# Reshaping a nanobody against a bacterial 5'-deoxynucleotidase

The starting design was a 123-residue nanobody, modelled against a bacterial 5'-deoxynucleotidase. All structures and changes in binding described here came from computation, and none was checked by experiment.

Target: MKMSHFFAYMSRMKLIQRWGLMRNSHPENIQEHSLQVAMIAHGIAVIKNQMFNGQIIPERVAMLALFHDASEVITGDLATPIKYFNPEIKKAFQEIETVANHRLHKMLPEPLQDQYQAYFFPKQEDDQYWMIIKIADKISAYLKCLEELKVGNEEFKQAEKAILKDIRQYNLPEVEYFMDTYIPSFSLTLDELN

Starting nanobody: QVQLQESGGGLVQAGGSLRLSCTASGRSLSNVAMGWFRQAPGKEREFVATVVGIEGLTDYADSVKGRFTISRDNAKNTVYLQMNSLKPEDTAVYYCAALASSKALPEDEGAYWGQGTQVTVSS

A model of the two together, with the target as the first chain:
Amino acid sequence: MKMSHFFAYMSRMKLIQRWGLMRNSHPENIQEHSLQVAMIAHGIAVIKNQMFNGQIIPERVAMLALFHDASEVITGDLATPIKYFNPEIKKAFQEIETVANHRLHKMLPEPLQDQYQAYFFPKQEDDQYWMIIKIADKISAYLKCLEELKVGNEEFKQAEKAILKDIRQYNLPEVEYFMDTYIPSFSLTLDELN
Amino acid sequence: QVQLQESGGGLVQAGGSLRLSCTASGRSLSNVAMGWFRQAPGKEREFVATVVGIEGLTDYADSVKGRFTISRDNAKNTVYLQMNSLKPEDTAVYYCAALASSKALPEDEGAYWGQGTQVTVSS
């Protein structure tokens, strides 16, 4: 009888810390990050459907988001260095991520592998979902910056400004609605939310 | 704030070997992708090698495959580049880089660089 290590590896997501080169007042791991991204992406998808004539599946974007950083249990929190970008380093990171995704997927029992394939190997039909996840990932990072700045951690000041600019440049009405409706509450205390 | 210090550069004859070291202070690098880059006079900085993750997955530029080996010692917070079978075209300033850990950071803040160490390979 052959064991699968897949969910043991998924459980290690809570051990992978984000923002590793910055001072953090409150550490963030990739498991809690992925949960927040899934909730935000679902919220954006619902707004798109209900208010902007979308015909997408909010549950599908949430499931894709839950696994979007799963390969980091093998690679660590991996970022692409854009300013000093060299095509060879980008290619190297992509090859390494592909190896990690294949290792995770192959841990699943063979009859179950097809059910997880889209999470590790994006399908073209899911391109608009992956766009929503990318935006939700940026919103999650923006919220982290707001939370750190709120407790006086100035290391996040430039990231907050740059990430906000990136989010606004999508010019999507469902994203603008999410930002305008929900983000102001993050400047409030718990008492003020009541 | 991460500070990176390279060492081990110098003058070496073609066919020789050198081992570069990059020691970090300020933060642990065990969860950080690390890389070596090089810049010859009048040329663009180019990728040499990278090591990522706790398991130490590696990749290399085609020009150095089979000759160079990157490794990491997490206990010493140090990354190494073993350079064998050196050629005159390997002459450059070699830079260690700690690559930013978040995809959300601005593109011009994506890496922290050491000051560099000169490697000169004579014919």
């Amino acid at each position: 009888m052959k064991m699968s290590h897949f969910f043991a590896y998924m459980s290690r997501m809570k051990l992978i810390q984000r923002w590793g080169l910055m001072r953090n007042s409150h550490p963030e791991n990739i498991q809690e990050h992925s949960l927040q991204v899934a909730m935000i992406a679902h919220g954006i998808a619902v707004i798109k459907n209900q208010m902007f004539n979308g015909q997408i599946i909010p549950e599908r974007v949430a499931m894709l988001a839950l696994f979007h950083d799963a390969s980091e249990v093998i690679t660590g929190d991996l970022a692409t260095p854009i300013k000093y970008f060299n095509p060879e380093i980008k290619k190297a990171f992509q090859e390494i991520e592909t190896v990690a995704n294949h290792r995770l997927h192959k841990m699943l029992p063979e009859p179950l592998q097809d059910q997880y394939q889209a999470y590790f190997f994006p399908k073209q039909e899911d391109d608009q979902y992956w766009m929503i996840i990318k935006i939700a990932d940026k919103i999650s990072a923006y919220l982290k910056c707001l939370e750190e700045l709120k407790v006086g951690n100035e290391e996040f000041k430039q990231a907050e400004k740059a990430i906000l600019k990136d989010i606004r440049q999508y010019n999507l009405p469902e994203v603008e609605y999410f930002m305008d409706t929900y983000i102001p509450s993050f400047s409030l205390t718990l008492d003020e939310l009541n | 704030q991460v500070q990176l210090q390279e060492s081990g550069g110098g003058l070496v004859q073609a066919g020789g070997s050198l081992r570069l070291s990059c020691t970090a202070s300020g933060r642990s690098l065990s969860n950080v992708a690390m890389g070596w880059f090089r810049q010859a006079p009048g040329k663009e900085r180019e990728f040499v090698a990278t090591v990522v993750g706790i398991e130490g997955l590696t990749d290399y530029a085609d020009s150095v495959k089979g000759r160079f080996t990157i490794s990491r010692d997490n206990a010493k917070n140090t990354v190494y580049l073993q350079m064998n079978s050196l050629k005159p075209e390997d002459t450059a300033v070699y830079y260690c880089a700690a690559l930013a850990s978040s995809k959300a950071l601005p593109e011009d803040e994506g890496a922290y660089w050491g000051q560099g160490t000169q490697v000169t390979v004579s014919s």

Numbering runs sequentially along each chain rather than following an antibody scheme.

The nanobody's CDR1 lay against target L21 and M22, while CDR3 reached from W19 across the loop carrying D77 and K83. CDR2 met I74, T75, L78 and I96 and, with framework residues F37 and F47, covered the target helix bearing I89, A92 and F93. Salt bridges joined binder E55 to target R103 and binder K103 to target D69.

## Round 1: L105I

In CDR3, L105 rested against target W19. With L105I present, the binder's predicted hold stayed about the same. Isoleucine kept the contact, suggesting that either hydrophobic shape suited the indole. The starting design remained the running best.

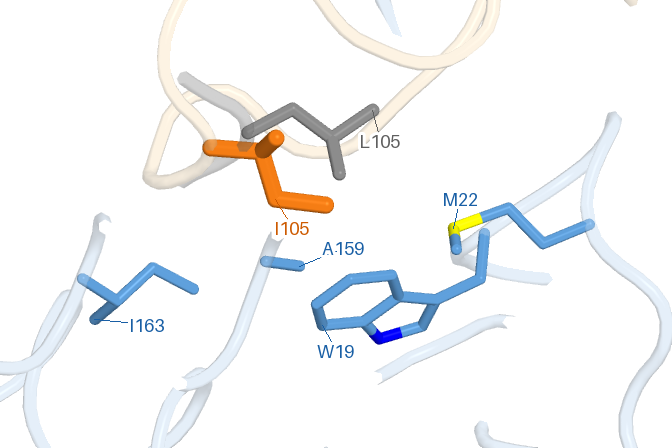
L105I near target W19, M22, A159 and I163, with the old side chain gray, the new one orange and target residues blue. Only one of the repeated predictions is pictured each time, with dashes for its possible hydrogen bonds; the discussion ignores those that don't recur across predictions.

## Round 2: R27G and S102L

R27 in CDR1 lay along target L21 and M22, and S102 in CDR3 met W19. Carrying R27G and S102L, the binder was predicted to interact more weakly than the running best. It could not be placed reliably. Lost packing at 27 or crowding at 102 could have been responsible.

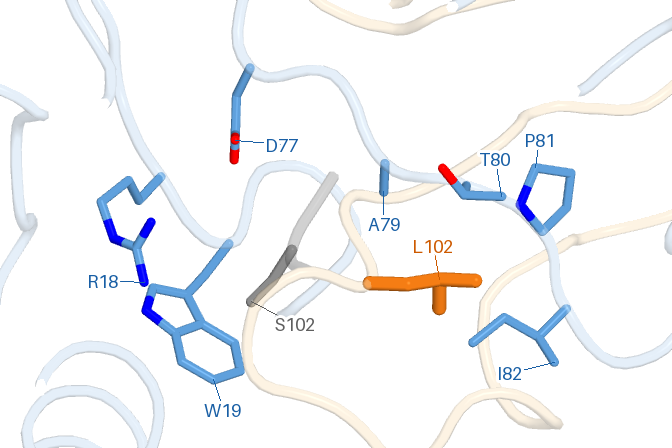
S102L laid onto the earlier design's pose, near target W19, D77 and A79.

## Round 3: L99V

L99 in CDR3 contacted target F93. With L99V, predicted binding suffered. No dependable pose emerged, but the shorter valine may have failed to reach the aromatic ring.

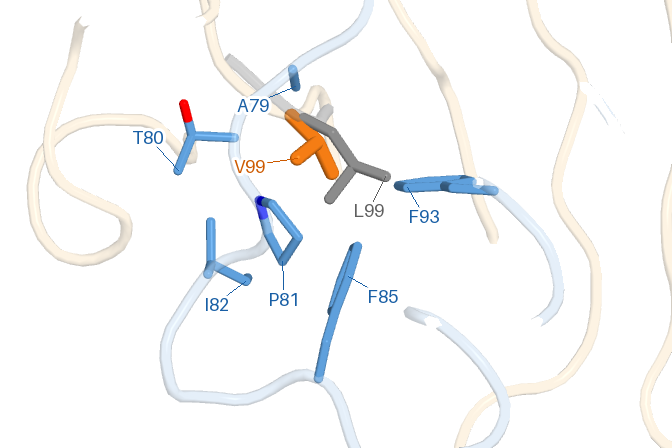
L99V among target A79, P81, I82 and F93.

## Round 4: G53F and S102D

G53 in CDR2 made a main-chain hydrogen bond with target T75, and S102 touched W19. Judged against the running best, G53F with S102D diminished predicted binding. The placement was uncertain. Phenylalanine might have crowded the backbone pairing, or aspartate might have been repelled by target D77.

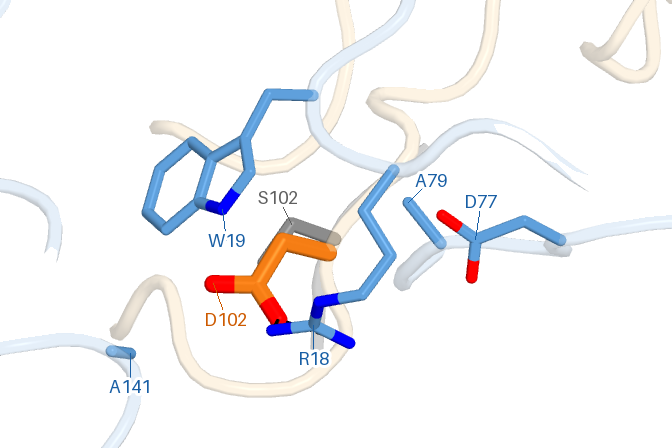
S102D near target R18, W19 and D77.

## Round 5: G53V and I54L

Beside G53 and its bond to target T75, binder I54 grazed I74. With G53V and I54L, the binder's hold was expected to loosen. Again the model settled on no convincing pose. Both variants that added a side chain at 53 had lost ground, hinting that close backbone approach required glycine, though neither tested this alone.

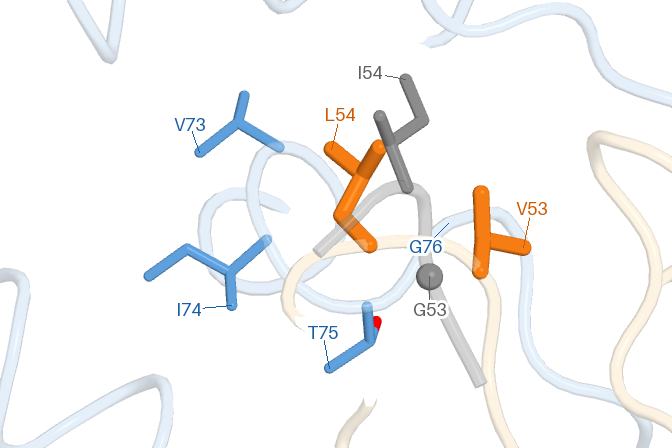
G53V and I54L beside target V73, I74, T75 and G76.

## Round 6: K103G

K103 in CDR3 formed the salt bridge with target D69. Carrying K103G, the binder made a stronger predicted interaction and became the running best. Glycine only brushed T80 and P81, and binder L105 and P106 drew away from W19 and A162. Lost contacts hardly explain a gain. Perhaps burying the lysine cost more than its salt bridge repaid, or glycine let the loop relax.

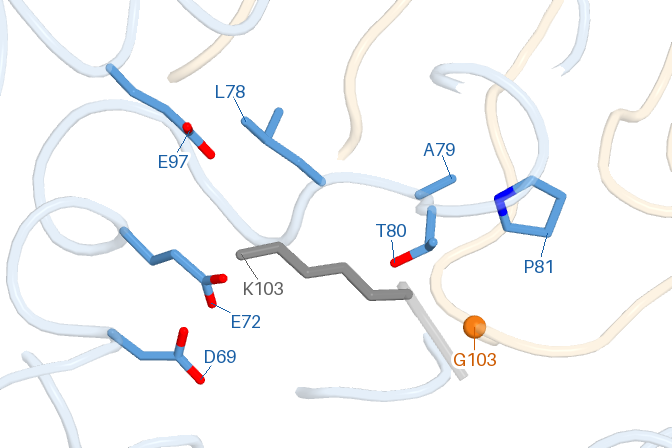
K103G near target D69, E72, T80 and P81.

## Round 7: Y112R

Y112, at the end of CDR3, leaned on target L21. Under Y112R, computed binding was essentially unaffected, and the running best stood. Arginine also lay against L21, probably through its aliphatic stem, so a ring seemed unnecessary here.

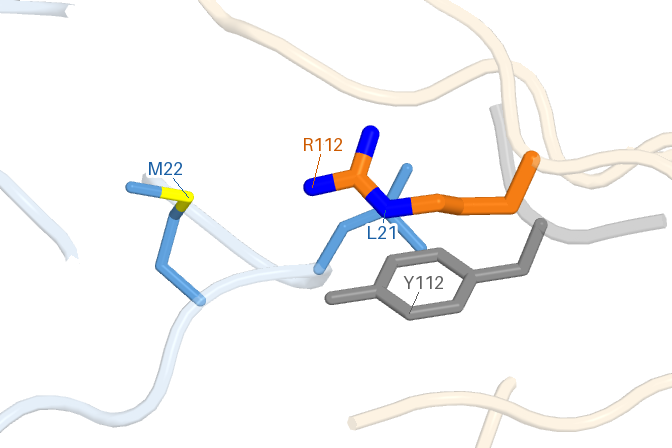
Y112R beside target L21 and M22.

## Round 8: R27Y and A100T

In the running best, R27 only skimmed target G20 and M22, and A100 in CDR3 skimmed L21 and A79. Together, R27Y and A100T conferred no appreciable change in predicted binding. Both new residues met L21, but binder S101 lost its hydrogen bond to the G20 backbone, possibly offsetting that packing. Neither was kept.

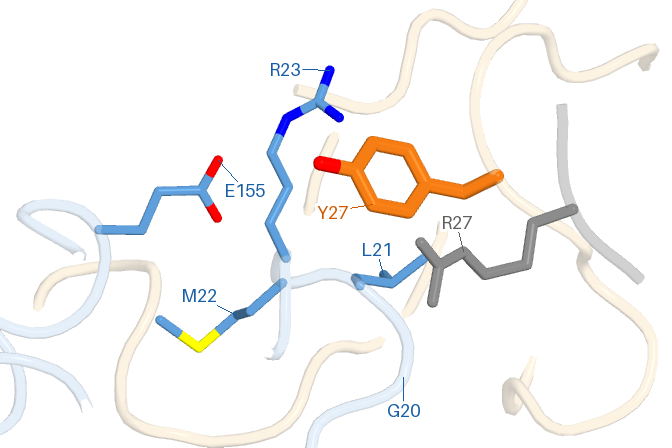
R27Y near target G20, L21, M22, R23 and E155.

## Round 9: I54Y

I54 in CDR2 made glancing contact with target R12 and I74. With I54Y, the predicted grip held roughly steady, and the substitution was left behind. Tyrosine merely grazed I74, while contacts elsewhere came and went. The position seemed too peripheral to reward a larger side chain.

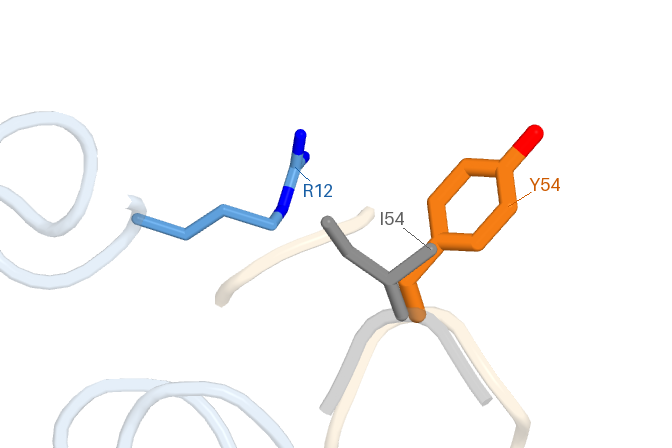
I54Y near target R12.

## Round 10: V52Y

V52 in CDR2 sat against target T75, L78 and I96. Carrying V52Y, the binder was predicted to interact more strongly, giving a new running best. Tyrosine kept those partners, and the pose shifted: binder A33 traded F93 for L78, and F37 engaged P81 and I89. The ring probably filled this largely hydrophobic patch better and reseated its neighbours.

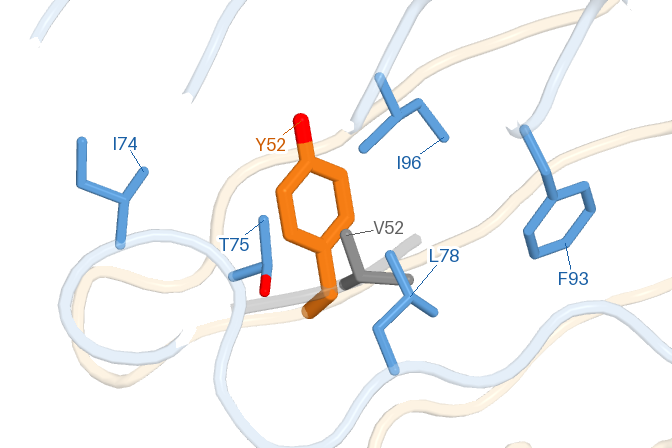
V52Y among target I74, T75, L78, F93 and I96.

## Round 11: D59Y and Y112K

D59 in CDR2 touched target I96, and Y112 still lay on L21. With D59Y and Y112K, predicted binding improved, and both entered the running best. Y59 spread across A92, E95 and I96 and hydrogen-bonded to E95, while K112 scarcely reached L21. Binder E109 also gained a main-chain bond with I82.

Replacing an acid near E95 with a ring that could both pack and donate a hydrogen bond was the likelier cause, but the pair was never separated.

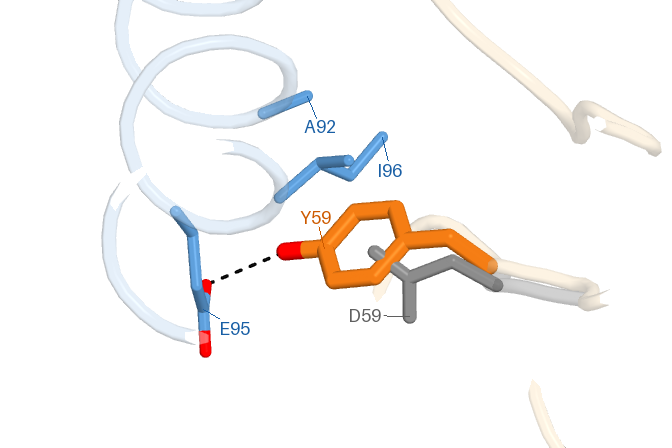
D59Y beside target A92, E95 and I96.

## Round 12: E107D

E107 in CDR3 lay at the fringe of target K83. Compared with the running best, E107D made little difference to predicted binding and was not adopted. Aspartate kept the charge and the faint contact, so side-chain length apparently mattered little.

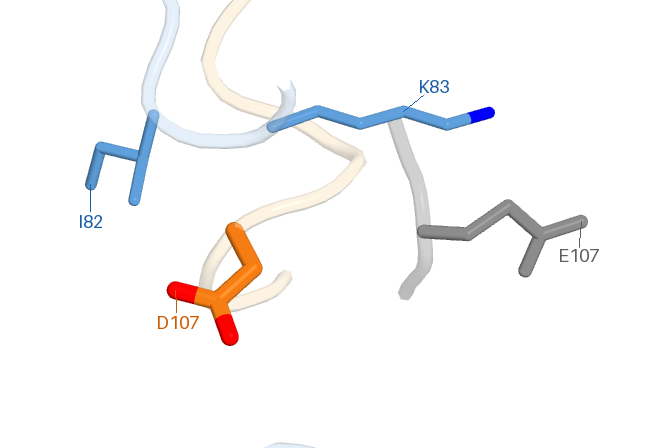
E107D near target I82 and K83, with the old binder laid onto the new pose.

## Round 13: P106A

P106 in CDR3 rested on target A162. With P106A, the binder's computed hold was about as firm as before, and proline stayed. Alanine only brushed Q158 and A162, suggesting that neither proline's packing nor its rigidity contributed much.

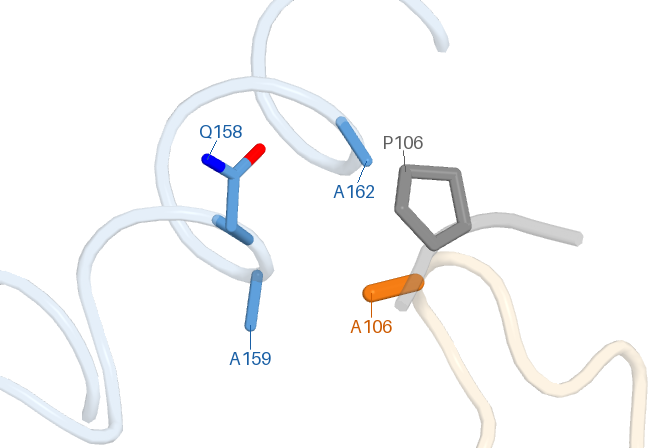
P106A near target Q158, A159 and A162.

## Round 14: Y52Q

Y52 was seated against target T75, L78 and I96. Carrying Y52Q, the binder formed a far weaker predicted interaction than the running best. Glutamine reached T75 and I96 but not L78. The pose shifted, undoing the contacts of binder A33 with L78 and F37 with P81. A flexible polar amide was probably a poor match for a patch that accepted valine and preferred tyrosine.

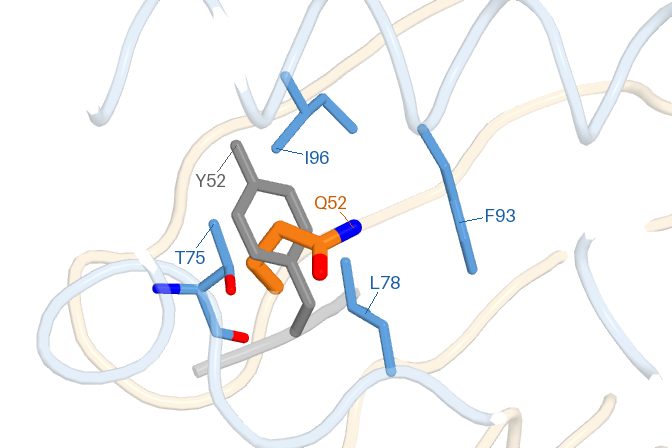
Y52Q among target T75, L78, F93 and I96.

## Round 15: G110L

G110 in CDR3 passed lightly over target A79, T80 and P81. With G110L, modelled binding suffered. Leucine found no real packing, while binder Y52 lost L78, L99 lost P81 and V2 lost L21. The added bulk, or the loss of glycine's backbone freedom, may have unseated these contacts.

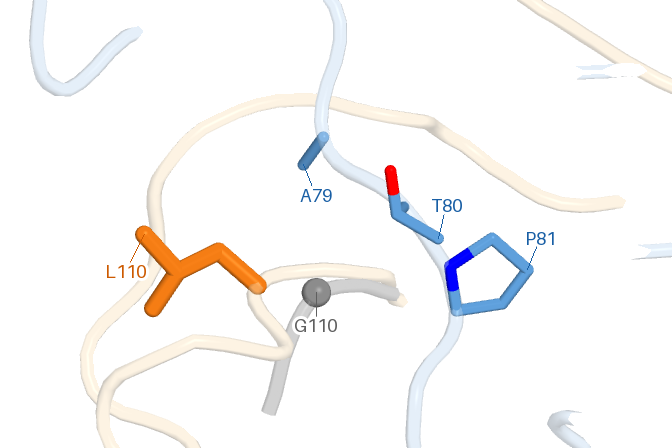
G110L beside target A79, T80 and P81.

## Round 16: L29W

L29 in CDR1 had only marginal contact with target G20 and L21. Judged against the running best, L29W greatly diminished predicted binding. No trustworthy pose was found, and such slight contacts don't explain the loss. Tryptophan may have clashed with the target or distorted CDR1.

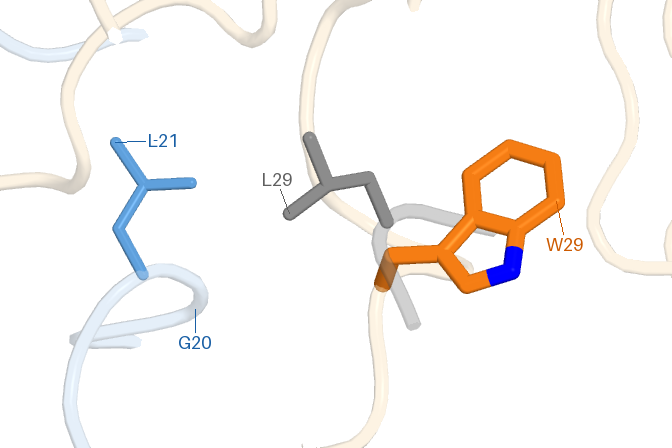
L29W near target G20 and L21.

## Round 17: E55I

E55 in CDR2 formed the salt bridge with target R103. With E55I, the binder's hold was predicted to loosen sharply. The variant could not be positioned with confidence. Isoleucine cannot pair with arginine, so the salt bridge had plausibly anchored CDR2.

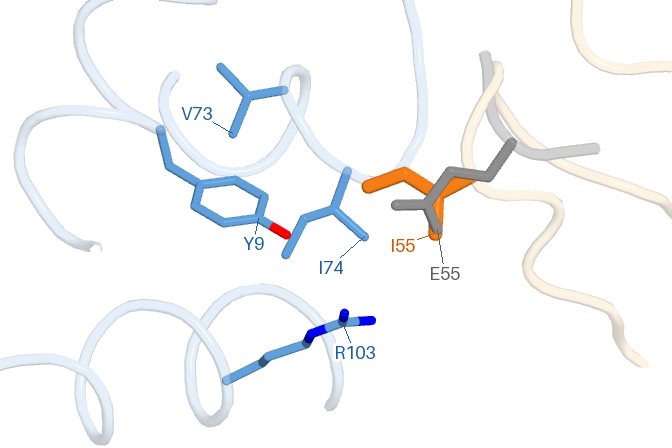
E55I near target Y9, V73, I74 and R103.

## Round 18: S101G

S101 in CDR3 hydrogen-bonded to target D77 through both backbone and side chain. Carrying S101G, the binder roughly matched the running best in predicted binding, and serine was retained. Glycine only skimmed D77, L78 and A79. The hydrogen bonds may have been worth little more than the bonds to water they replaced.

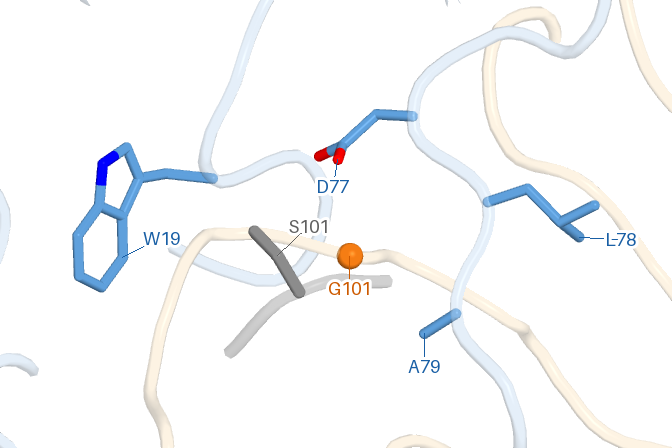
S101G near target W19, D77, L78 and A79.

## The resulting design

The best design overall came from round 11 and carried V52Y, D59Y, K103G and Y112K. It was predicted to bind far better than the start, although its modelled interface was only moderately certain.

Final nanobody: QVQLQESGGGLVQAGGSLRLSCTASGRSLSNVAMGWFRQAPGKEREFVATVYGIEGLTYYADSVKGRFTISRDNAKNTVYLQMNSLKPEDTAVYYCAALASSGALPEDEGAKWGQGTQVTVSS

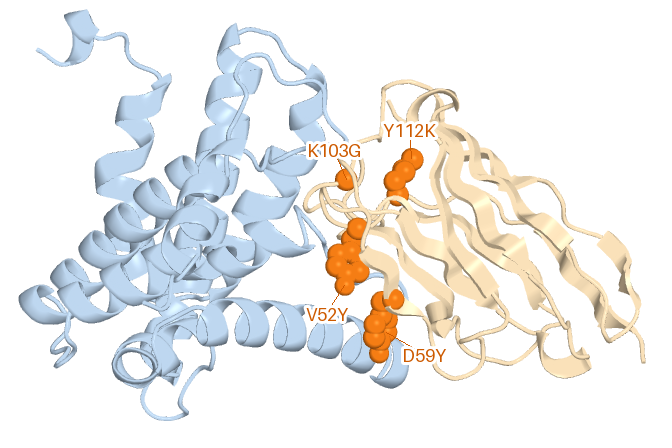
The final complex, with the target pale blue, the binder pale orange and side chains that differ from the start as orange spheres.

## What this target wants from a binder

The predictions favored broad hydrophobic coverage of the target's L78 and P81 and its helix from I89 to I96. That meant tyrosine at binder 52, leucine rather than valine at 99, and the framework phenylalanines at 37 and 47, which stayed in contact but were never varied. Tyrosine at 59, tested only alongside Y112K, suited the acidic E95 and its nonpolar neighbours.

Among charged residues, the models favored glutamate at 55, facing target R103, but preferred glycine at 103 to a lysine paired with D69. Glycine also looked best at 110 and, less certainly, at 53, where the backbone met T75. Target L21 offered a further hydrophobic foothold, though extra packing there brought no net gain.

Binder positions 54, 101, 105, 106, 107 and 112 tolerated the substitutions tried singly. The changes to avoid, on these predictions, were a polar amide at 52, a shorter side chain at 99, loss of the acid at 55, and added bulk at 29, 110 and probably 53.